# Substitutions in a minibinder against a four-helix bundle protein

The target was a four-helix bundle protein from unclassified Chloroflexota.

Target sequence: MDKGLESLKVWQKAMDFVTYSYKNILPVFPDEEKYALTSQLRRALVSIPANIAEGYGRQYFREGIRFGLIARGSLEEVRTYFYLAVRLGYLTEELCAAAISQSVELRRILNGYLKYLEKQLDSKKEVMCLHEDPELYQIEQDFTLTY

Starting binder sequence: GKSQEELEEEAKQLIIDFLEKNKDNEDEEELKKALEEFIAKMQEVADKLEKLEAYSDFFIGIQVMLAALEKALKDPLNEEAKEIVEIFYDAINQ

Predicted structure:
Amino acid sequence: MDKGLESLKVWQKAMDFVTYSYKNILPVFPDEEKYALTSQLRRALVSIPANIAEGYGRQYFREGIRFGLIARGSLEEVRTYFYLAVRLGYLTEELCAAAISQSVELRRILNGYLKYLEKQLDSKKEVMCLHEDPELYQIEQDFTLTY
Amino acid sequence: GKSQEELEEEAKQLIIDFLEKNKDNEDEEELKKALEEFIAKMQEVADKLEKLEAYSDFFIGIQVMLAALEKALKDPLNEEAKEIVEIFYDAINQ
């Protein structure tokens, strides 16, 4: 049965990735970036699990896909900041490779999650939670603004 | 100043207070106002934790919750926001 957000593996892995990055990556940025690159990287990092949670909390497969795609975009933004940090001399190539390796694993798990949701939606299910009555919430949702 | 543990307890109490105060609140305008106040108070605690360099799993969970709530505030139905707070409280309060 549904066991809540904390049992969702993609969310757990996203939280692990953010925690890793806060502890190991953000501290290497110089103070002059505190309100610039560091701030932008922090926002992109937390957006990954935040969007996964948002999609899950809405309990519709279509919303899960929409927010999962947004989370994937944030993950690619984070990867871009890692490579930029190397070019700027803030991040060593060794630490960057370790961080990129973590991001690759997360991307694979996120892609698998998205494929799962797409498969559920293709089977004409609309609600992720088996205890909700989907007939009560037949709301037509068009294209996400993220496209 | 306050310790990491005291700040984390303050944050937990803010969550409990918000959930209890709003469990029967069906007024979207009152709920939106309550949520904005909750976010502001929680951000203050998070800022103090960040100054201590207290990058615990709890602190990270708070940052992620706040990011999710800020996105939810742009949605006209604030009932989702209470569910977000509950989900994160269950996930980070072990």

No experimental data lay behind these structures or binding outcomes; all were predictions.

1. F59->L + G61->A, both in the binder's third helix, left predicted affinity about the same. One substitution exchanged an aromatic ring for a smaller aliphatic group, and the other replaced a flexible glycine with a good helix former. Neither the starting binder nor the variant could be placed reliably on the target, and the starting sequence remained the baseline.

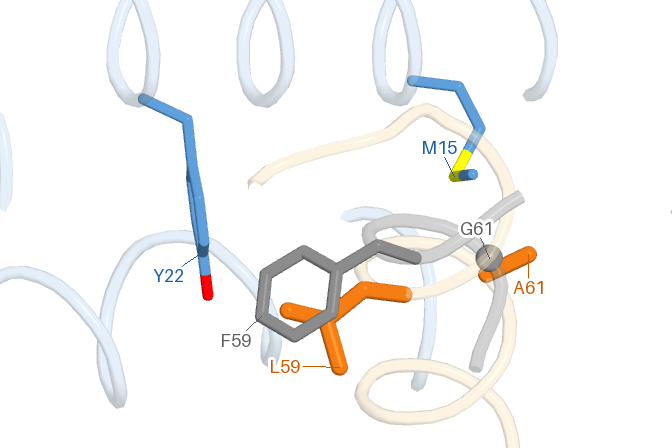
F59->L + G61->A with target M15 and Y22, showing old side chains in gray, new ones in orange and target residues in blue. Here and below, any dashes link polar atoms that lie close in one sampled model; a bond that most other predictions lack is treated as absent in the text.

2. E80->Q, in the binder's fourth helix, made no appreciable difference to predicted affinity. Where the glutamate had had no reliable placement, the neutral glutamine now lay against target R58. That contact brought no clear advantage, and the baseline was kept.

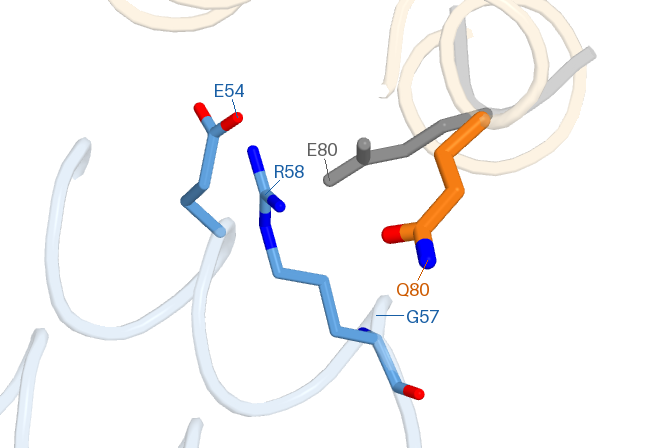
E80->Q with target E54, G57 and R58.

3. With Y55->W + V64->L, the modelled interaction got weaker. Both substitutions added bulk, one in the loop before the binder's third helix and the other within that helix. The binding geometry was uncertain before and after, so contacts could not explain the loss or assign it to either change. Both were discarded.

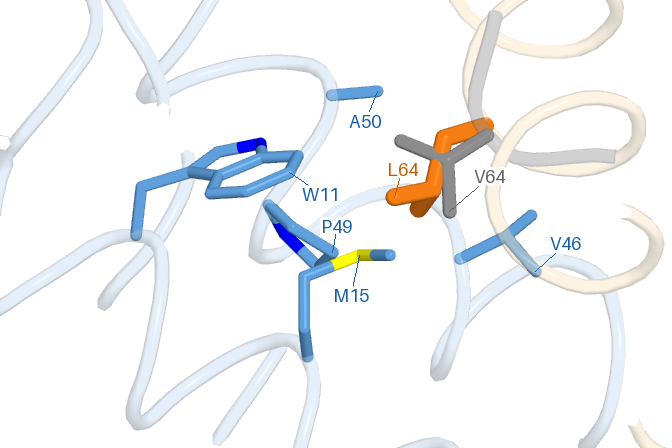
V64->L with target W11, M15, V46, P49 and A50.

4. I60->K + V64->E lowered predicted affinity. Two hydrophobic residues a turn apart on the binder's third helix became charged, which may have spoiled a nonpolar face available for binding. Neither version had a dependable pose to confirm this, and the pair was dropped.

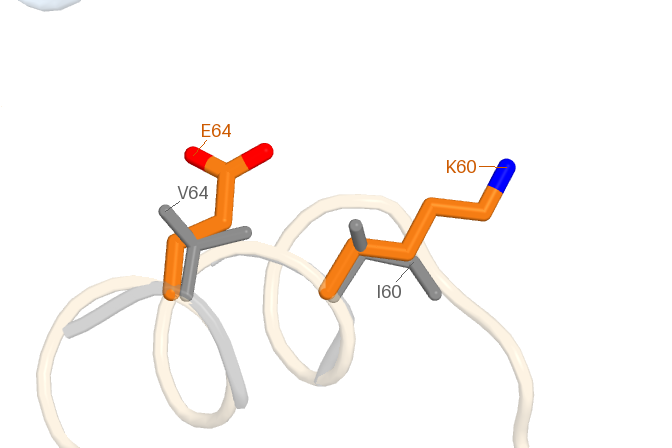
I60->K + V64->E, with the old binder laid onto the new pose and no target residue near enough to draw.

5. After E80->R, predicted affinity was essentially unchanged. Reversing the charge at this fourth-helix position left the binder without a well-defined place on the target, and the baseline stood.

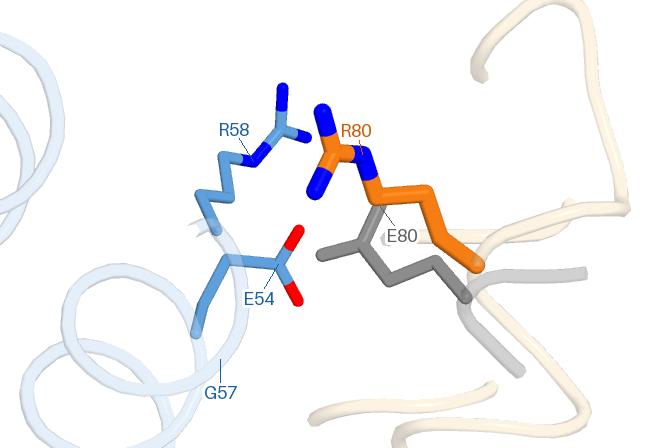
E80->R with target E54, G57 and R58.

6. E80->K left the modelled interaction about as strong as that of the baseline, with the pose still unresolved, and was not retained. An amide and both lysine and arginine had now given similar outcomes, suggesting that the charge at binder position 80 was not by itself the limitation.

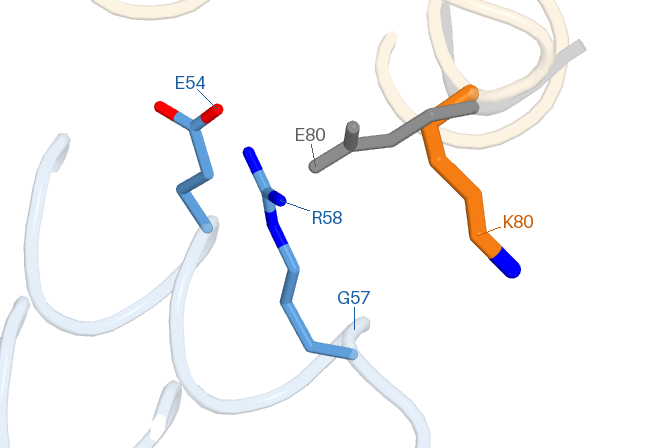
E80->K with target E54, G57 and R58.

7. With E80->Q + I84->L, predicted affinity increased. The previously uncertain pose became defined, with the binder's fourth helix setting Q80 against target R58 and L84 against target E54. Since E80->Q alone had been neutral in step 2, the leucine appeared to make the difference, although it may have needed the glutamine beside it. Leucine branches farther from the backbone than isoleucine and suits a helix better, which could have eased its fit against the aliphatic part of target E54. This variant became the baseline.

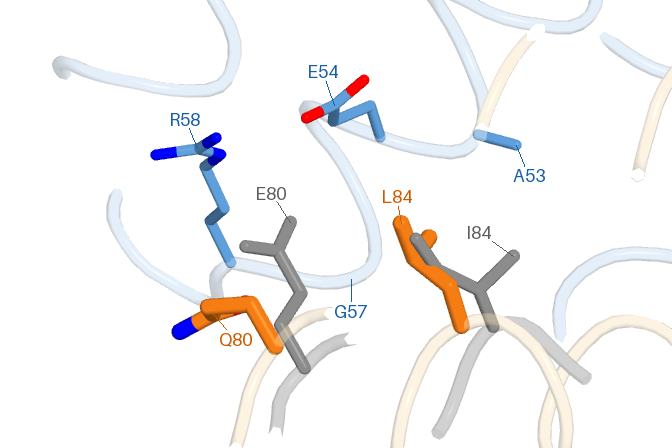
E80->Q + I84->L with target A53, E54, G57 and R58.

8. K71->G, in the binder's third helix, had little effect on predicted affinity. The lysine had only grazed target N51 and E54, and the glycine kept a marginal contact with E54. Elsewhere, the backbone of binder A72 gained a hydrogen bond to target E54, binder Q80 gained one to target R58, and binder I87 met target Y56. The lysine seemed to contribute little in this pose, or else the new contacts offset its removal. The baseline kept K71.

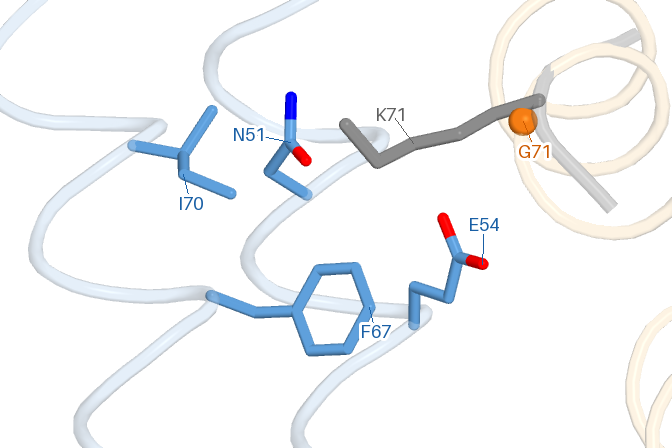
K71->G with target N51, E54, F67 and I70.

9. L19->I + D90->P + Q94->W made the modelled interaction stronger. The substituted residues offered little explanation. Binder position 19, in the first helix, had no persistent target contact in either form. Position 90, late in the fourth helix, only brushed target E6 before and after, and the terminal W94 lost the contact that Q94 had made with E6. The gains lay elsewhere on the fourth helix: Q80 formed a hydrogen bond to target R58, I87 rested against target Y56, and F88 against target L5. Removing an acid near target E6, or reshaping the end of the helix, may have helped it settle, but no substitution could be credited individually. All three were carried forward.

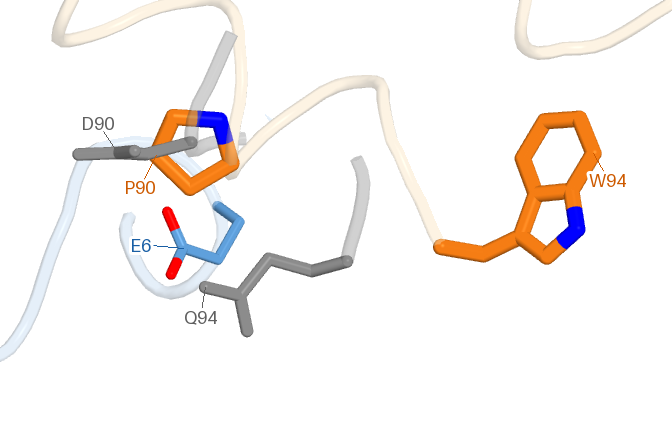
D90->P + Q94->W with target E6.

10. Predicted affinity for L77->E + L84->K was lower than for the baseline. Binder position 77, in a loop, made no lasting target contact either way. K84 formed a salt bridge with target E54 in place of the leucine's packing, but binder A68 came away from target A50, and binder Q80 lost both its packing and its hydrogen bond with target R58. The ion pair may have come at the expense of the surrounding fit, although an effect of E77 could not be excluded. Neither change was kept.

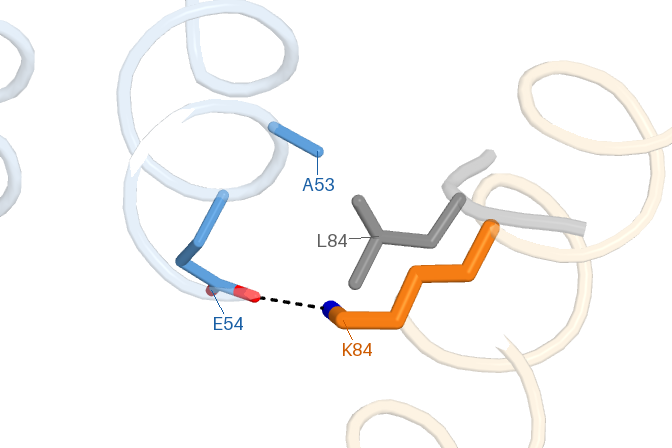
L84->K with target A53 and E54.

11. A68->Y caused a large decrease in predicted affinity. The alanine, on the binder's third helix, had sat against target A50, whereas the tyrosine variant could no longer be positioned with confidence. Facing alanines let two helices approach closely, and there was probably no room between them for an aromatic ring. A68 was retained.

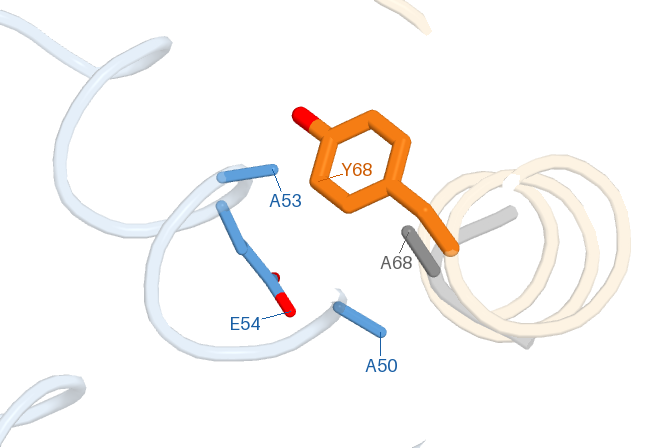
A68->Y with target A50, A53 and E54.

12. With Y55->F + A91->K, the modelled interaction got much weaker. Binder F55 still lay against target Y22, as the tyrosine had. On the fourth helix, however, A91 had nestled among target L5, E6 and W11, and the lysine reached only E6. Binder I87 and F88 lost their respective contacts with target Y56 and L5, and binder Q80 lost its hydrogen bond to target R58. A new salt bridge from binder D57 to target K23 and a contact from binder D75 to target R58 did not compensate. A long, charged side chain in a snug, largely nonpolar site was the likelier cause, though it was not tested alone. The pair was rejected.

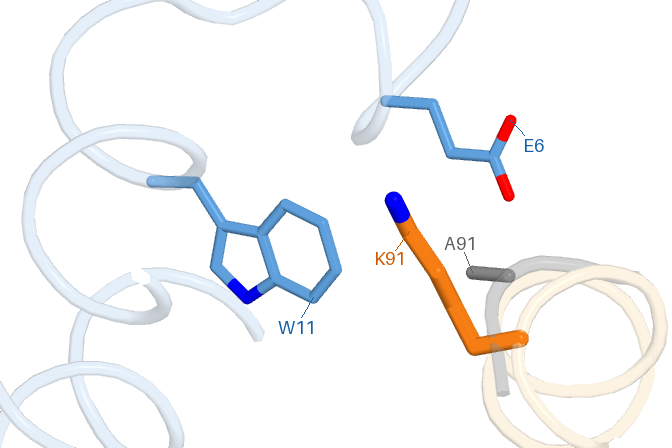
A91->K with target E6 and W11, the old binder laid onto the new pose.

13. A68->H + A91->R gave a far lower predicted affinity. In the baseline, binder A68 had met target A50, and binder A91 had met target L5, E6 and W11. With both enlarged, no trustworthy pose remained. The two effects could not be separated, but the result agreed with steps 11 and 12 in suggesting tight limits on size. Both alanines stayed.

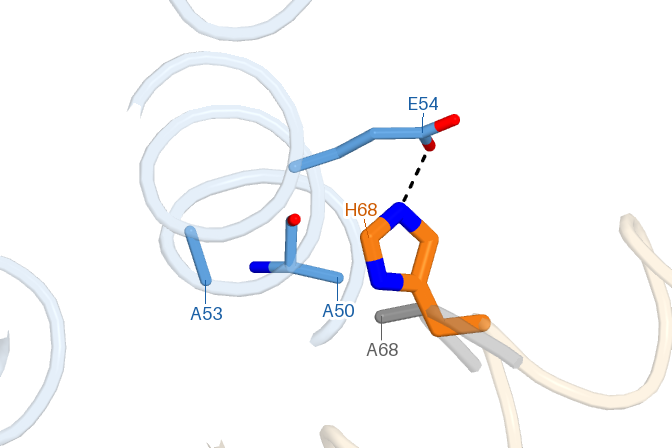
A68->H with target A50, A53 and E54.

14. P76->G raised predicted affinity. This residue, in the loop between the binder's third and fourth helices, had no sustained target contact as either proline or glycine. Binder Q80 even lost its hydrogen bond and packing with target R58, so the contacts did not account for the gain. A more flexible loop may have allowed the two helices to seat better. G76 entered the baseline.

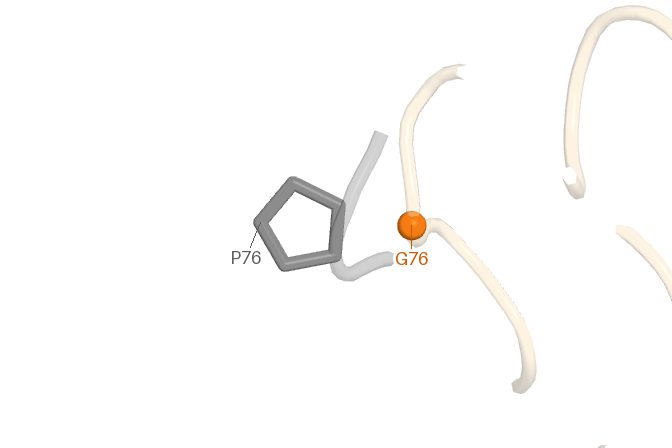
P76->G, with no target residue near enough to draw.

15. For Y55->P + K71->R, predicted affinity was higher than for the baseline. Binder K71 had by now been leaning on target F67. The arginine kept that contact, formed a hydrogen bond to target N51, and made both packing and a salt bridge with target E54, as suited a broad guanidinium group able to engage several partners. In the binder's loop, Y55 had touched target Y22 and K23; the proline touched only Y22, while binder D57 gained a salt bridge with target K23. Binder D75 also came close to the like-charged target E54, a possible cost. Both substitutions were adopted.

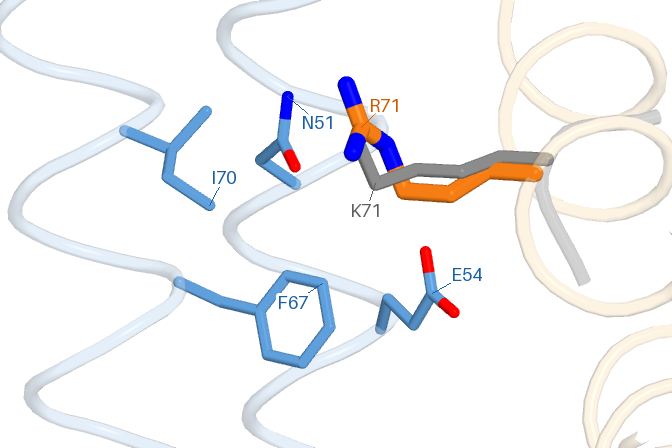
K71->R with target N51, E54, F67 and I70.

16. P55->Y, which restored the original loop residue while keeping R71, weakened the modelled interaction. Either side chain rested against target Y22, but with tyrosine the salt bridge from binder D57 to target K23 disappeared, as did the packing of binder R71 against target E54. The reversal showed that proline made its own contribution in this background, perhaps by shaping the entry to the third helix so that D57 faced its partner. P55 was kept.

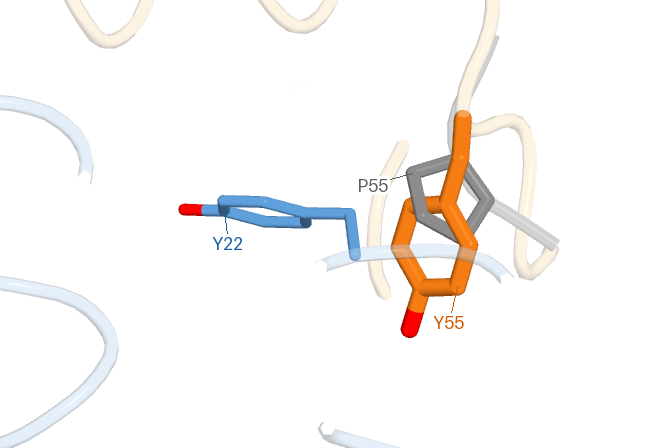
P55->Y with target Y22.

The best design was the baseline established in step 15, whose predicted affinity was far higher than that of the starting binder and whose interface was modelled with confidence. It carried L19->I + Y55->P + K71->R + P76->G + E80->Q + I84->L + D90->P + Q94->W.

Final binder sequence: GKSQEELEEEAKQLIIDFIEKNKDNEDEEELKKALEEFIAKMQEVADKLEKLEAPSDFFIGIQVMLAALERALKDGLNEQAKELVEIFYPAINW

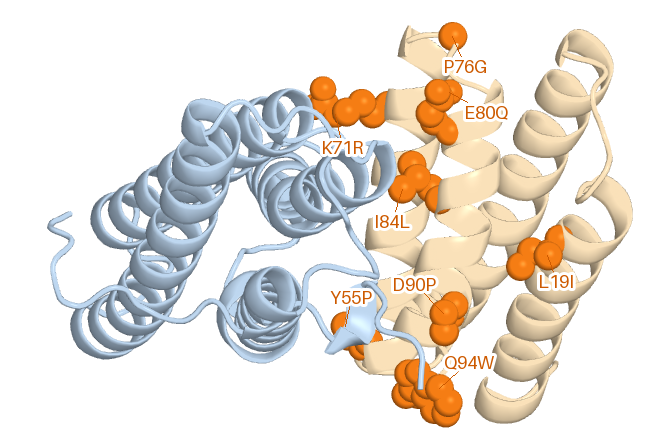
The whole final complex, with the target in pale blue, the binder in pale orange and side chains that differ from the start as orange spheres.

Against this target, the predictions favored a close-fitting nonpolar face on the binder's third and fourth helices. On the third, I60 lay against target T19 and Y22, and V64 against target M15, V46, P49 and A50. On the fourth, L84 met target E54, I87 met target L5 and Y56, and the aromatic F88 met target L5, W11 and A53. Small side chains appeared important at binder A68, opposite target A50, and at binder A91, among target L5, E6 and W11.

Around that face, the favored design placed complementary charges: binder E50 with target R42, D57 with target K23, R71 with target E54, and D75 with target R58. The predictions also favored proline at binder position 55 and glycine at 76, loop residues that probably acted through backbone shape. They disfavored bulk at binder position 68, and variants with long, charged residues at 91 fared just as poorly. Variants that put charges at 60 and 64 or at 84, or enlarged 55 and 64 together, also lost predicted affinity, although those changes were tested only in pairs. New salt bridges did not rescue the modelled interaction where the packing between the helices was lost.